Student: The target is an acyl-CoA dehydrogenase from Actinomycetota.

Target sequence: MTETYRLAEEHDELRAAVRALAKKEIAPHAADVDEHERYPTEAREALIKAGFNAVHIPETYGGQGADGIAANIVIEEVARVCASSSLIPSVNKLGTMNVVLGGSEELKKQVLGDVARGAMAAYALSEREAGSDPTAMRTRARFERDHWVLDGTKCWITNAGMSTWYTVMARELLR

Starting binder: QYKESDNFVVFAILSEEFRDIFEEAAKEGKPVLVKADFVSPRKDPDGRIVAVPYVTSARVLDDDDEDLFN

Tutor: Every gain, loss and neutral result here, like every structure, is computed rather than measured.

Student: What does K35E/Y54E do to the starting binder?

Tutor: It is computed to be unfavorable. K35 forms a salt bridge with target D146, which a like-charged glutamate cannot keep. Y54 rests against target L107, whereas E54 finds no stable partner. Either loss could be responsible.

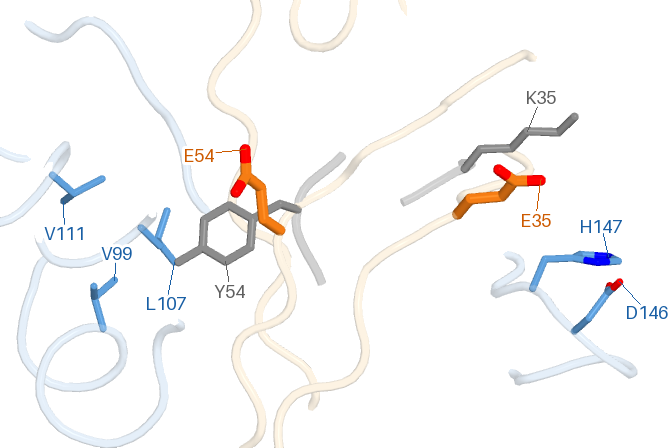
K35E/Y54E near target D146 and L107, with old side chains gray, new ones orange and target residues blue. Each close-up shows one of several predicted models, with close polar atoms joined by dashes; a bond that most other predictions lack is treated as absent in the text.

Student: And Y2Q/R42S, on the same parent?

Tutor: The pair is computed to be unfavorable. In the parent, Y2 lies against target R142, L173, L174 and R175 and hydrogen-bonds to E144, while binder R42 hydrogen-bonds to target N98. The mutant cannot be placed reliably, so its contacts are unknown.

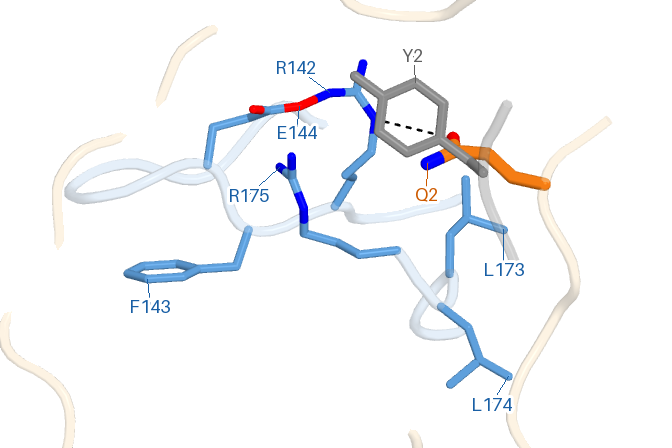
Y2Q beside target R142, E144 and L173.

Student: What about Y2Q/V10I?

Tutor: This is computed to be unfavorable, again without a dependable pose. V10 touches target T167 in the parent. Suspicion falls on the shared Y2Q, which removes a well-connected ring, but neither mutant isolates it.

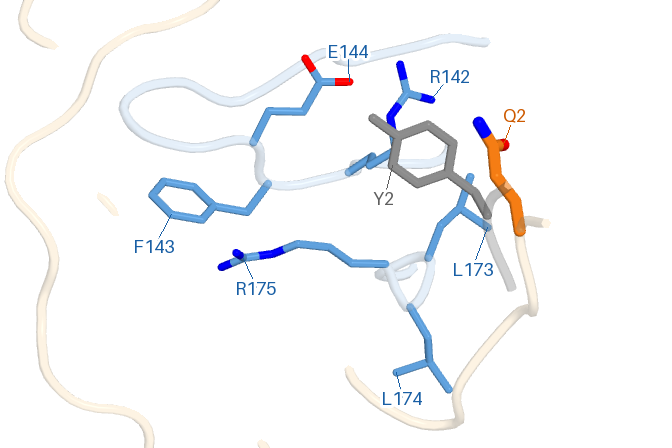
Y2Q with target R142, L174 and R175.

Student: How does K3L/L33V fare?

Tutor: Its computed effect is neutral, so the parent stays. Position 3 pairs with target L174 through the backbone, which leucine can do too, and V33 keeps leucine's contact with target H147.

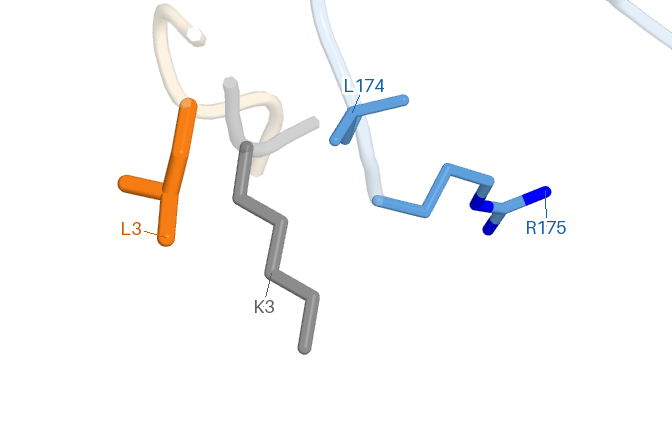
K3L next to target L174 and R175.

Student: What happens with L14K/L61F?

Tutor: It is computed to be favorable and becomes the parent. At the end of the first strand, K14 keeps leucine's contact with target W165 and adds T164, plausibly because lysine's long carbon stem can pack too. Position 61 only grazes target V149 either way. Elsewhere, binder E4 gains a salt bridge with target R171. The credit belongs to the pair.

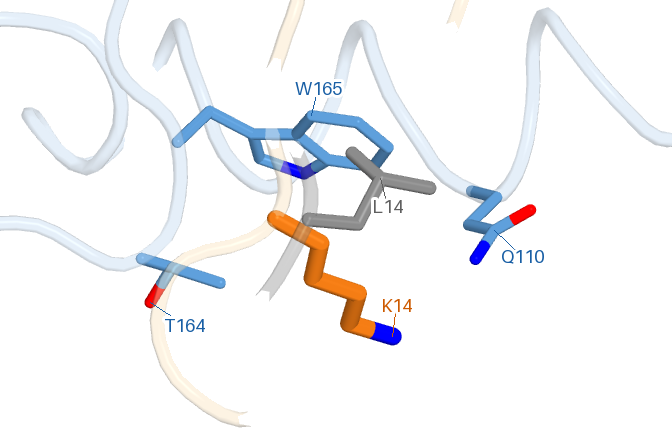
L14K beside target T164 and W165.

Student: And V10Q/G29S?

Tutor: That mutant is computed to be unfavorable. Q10 still touches target T167 and M169 but loses L94, and position 29 has no lasting contact before or after. A polar amide may suit this partly hydrophobic strand site less well than valine.

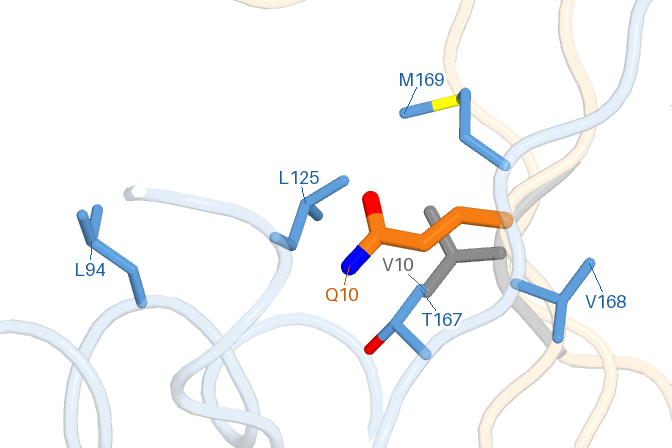
V10Q among target L94, T167 and M169.

Student: What does S5D/V34I give?

Tutor: The computed effect is unfavorable. S5 hydrogen-bonds to target R171 and E172, whereas D5 keeps only the packing against L174. I34 preserves the backbone bond to target W148 but stops packing against it. Both sites lose something, so either could matter.

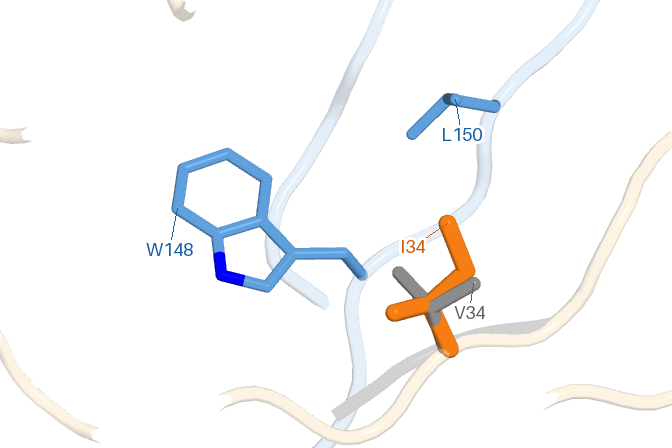
V34I beside target W148 and L150.

Student: How about F11V/Y54I?

Tutor: Together they are computed to be unfavorable. F11 spans target A141, W148 and L150, but the smaller valine reaches only L150. I54 retains target L107 and W165 while giving up tyrosine's contacts with V99 and V111 and its hydrogen bond to the G95 backbone. Reduced reach is a likely cost.

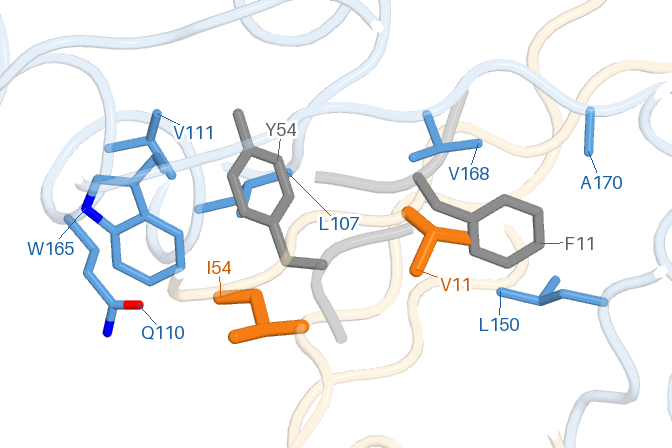
F11V/Y54I near target L150, V168, L107 and W165.

Student: And S40N alone?

Tutor: It is computed to be neutral and is not kept. The S40 backbone hydrogen-bonds to target N98, which N40 merely brushes, so that bond appears dispensable.

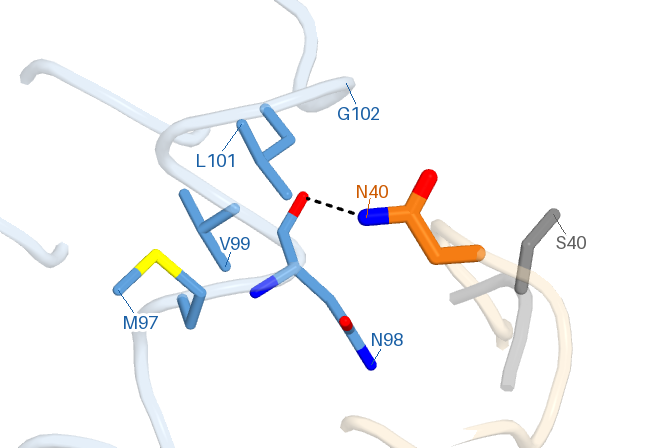
S40N near target N98.

Student: What comes of R19M/R42Y?

Tutor: This pair is computed to be favorable, and both edits carry forward. In the helix, M19 keeps target A160 and trades G161 for Y166. Y42 preserves the hydrogen bond to target N98 and now lies against L101 and G102. These uncharged patches may prefer less polar side chains to arginine, though neither edit is tested alone.

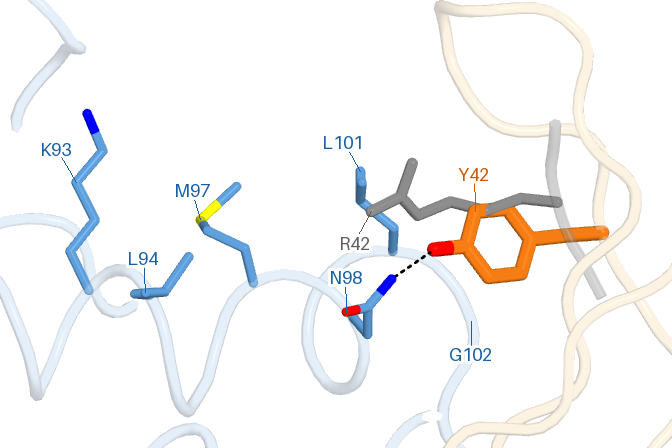
R42Y beside target N98, L101 and G102.

Student: What about V39M?

Tutor: The edit is computed to be unfavorable. V39 barely reaches target G102, and M39 has no consistent contact. Elsewhere, some contacts appear and others vanish, including binder D6's salt bridge with target R171. The local contacts do not explain the result.

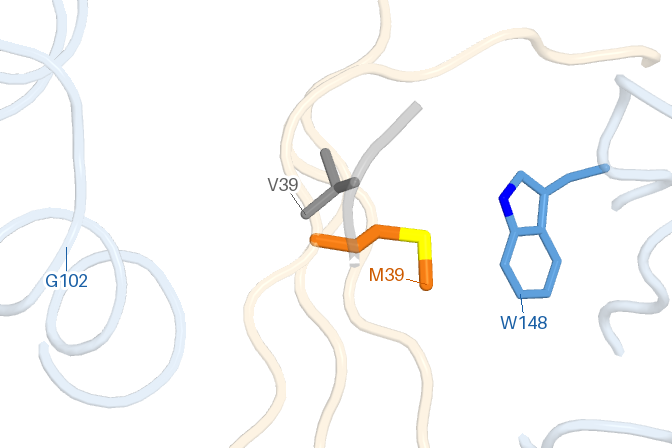
V39M with target G102 and W148.

Student: And F22Y/L68E?

Tutor: They are computed to be neutral, leaving the parent unchanged. The ring at 22 shifts from target L150 and W156 to T153 and K154. Position 68 swaps a backbone hydrogen bond to target R145 for a salt bridge. These look like roughly even trades.

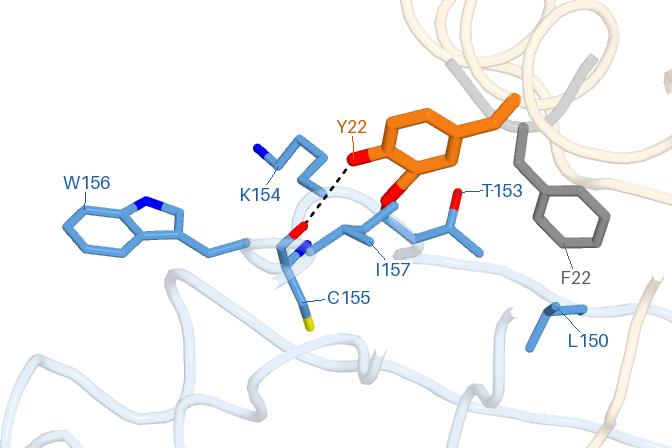
F22Y among target L150, T153, K154 and W156.

Student: How does S5N/F8N compare?

Tutor: It is computed to be unfavorable. F8 covers target P134, M137, M169 and R171, while N8 loses the first two, though it hydrogen-bonds to R171. N5 still bonds to target E172 but no longer to R171. Lost hydrophobic coverage is a plausible cause, but the loop edit may contribute.

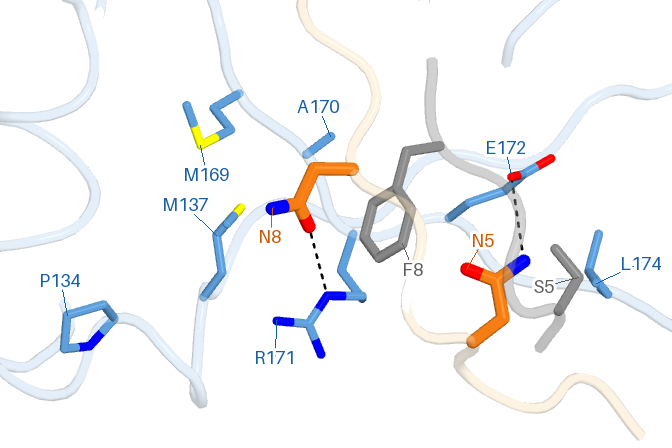
S5N/F8N near target M137, M169, R171 and E172.

Student: What does F8A/S15P do?

Tutor: This mutant is computed to be unfavorable. Of phenylalanine's partners, A8 retains only target P134. S15 hydrogen-bonds to the target backbone at S163 and T164. Proline, with neither a hydroxyl nor a backbone NH, instead leans on target W165 and Y166. Either edit could carry the cost.

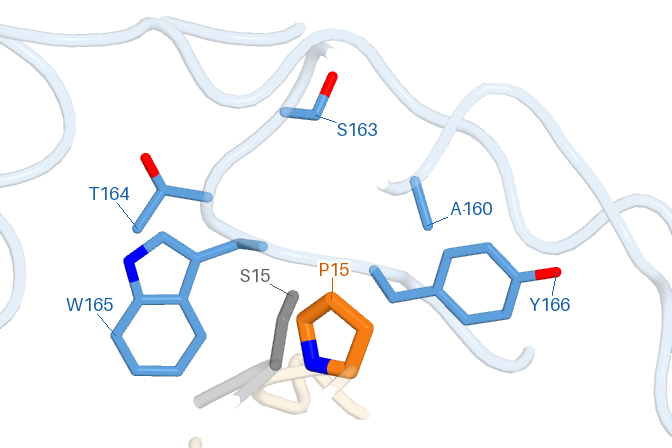
S15P beside target S163, T164, W165 and Y166.

Student: And F11K/A26Q?

Tutor: That is computed to be strongly unfavorable, and no trustworthy pose emerges. In the parent, A26 only skims target T153, K154 and W156, whereas F11 sits on the target's hydrophobic A141, W148 and L150. Putting a charge there is the likelier problem, although the edits are not separated.

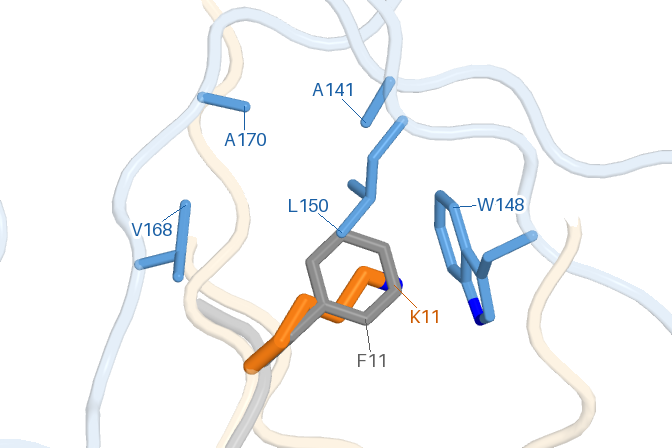
F11K among target A141, W148 and L150.

Student: What about V10I/F11L?

Tutor: The computed result is unfavorable. I10 keeps valine's partners, target N98, T167 and M169. L11 holds its backbone bond to target V168 but loses A141 and W148, just as V11 does. This suggests that the site needs the ring's breadth as well as its hydrophobicity.

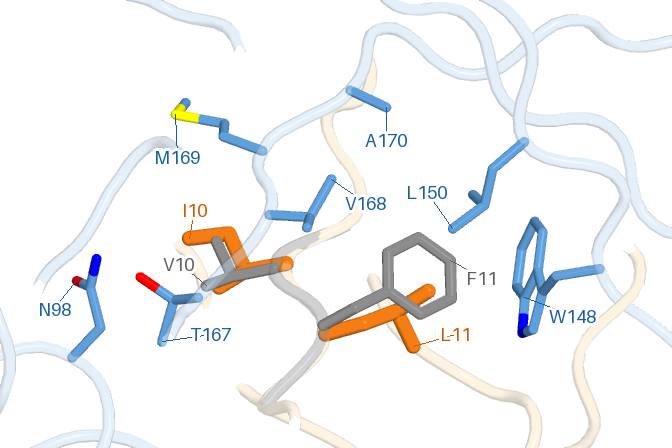
V10I/F11L near target T167, M169, W148 and L150.

Student: And F38N?

Tutor: It is computed to be favorable and is kept. Neither residue at this loop position touches the target steadily, though binder V52 gains contact with target G103. Removing a possibly exposed hydrophobic ring might help, but the contacts offer no clear explanation.

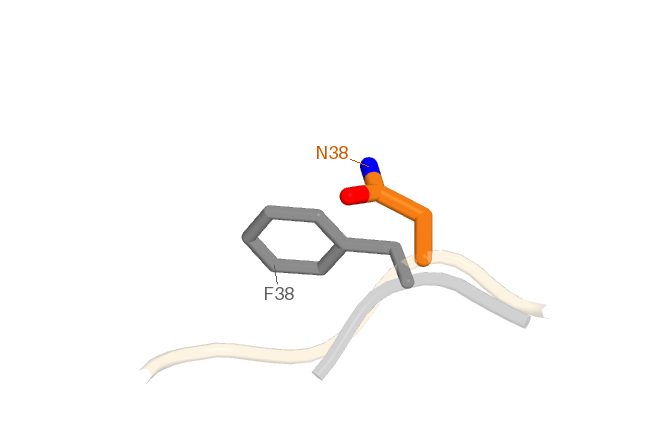
F38N, with no target residue close enough to draw.

Student: Which design is best overall?

Tutor: The one carrying L14K/R19M/F38N/R42Y/L61F, which is computed to be far more favorable than the start.

Its sequence: QYKESDNFVVFAIKSEEFMDIFEEAAKEGKPVLVKADNVSPYKDPDGRIVAVPYVTSARVFDDDDEDLFN

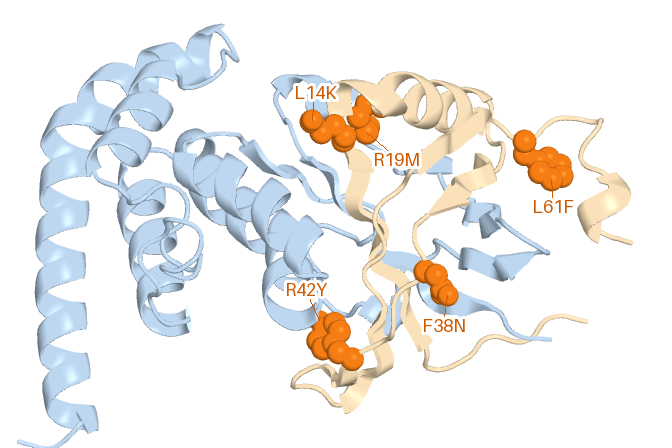
The final complex, with the target pale blue, the binder pale orange and side chains that differ from the start as orange spheres.

Student: What does this target want from a binder?

Tutor: The predictions favor two strands that pair with its backbone: binder N7, V9, F11 and I13 along target E172, A170, V168 and Y166, and binder V32 and V34 along target L150 and W148. They favor aromatic side chains at binder positions 2, 8, 11 and 54, hydrogen-bonding serines at 5 and 15, valine at 10, and a positive charge at 35 facing target D146.

They also favor binder K14 with F61, M19 with Y42, asparagine over phenylalanine at 38 and valine over methionine at 39. Most of these preferences rest on paired edits, so individual roles remain inferences. The predictions argue against disrupting the serines' hydrogen bonds, reversing the charge at 35, or replacing those four aromatic rings with smaller or charged side chains, especially at F11.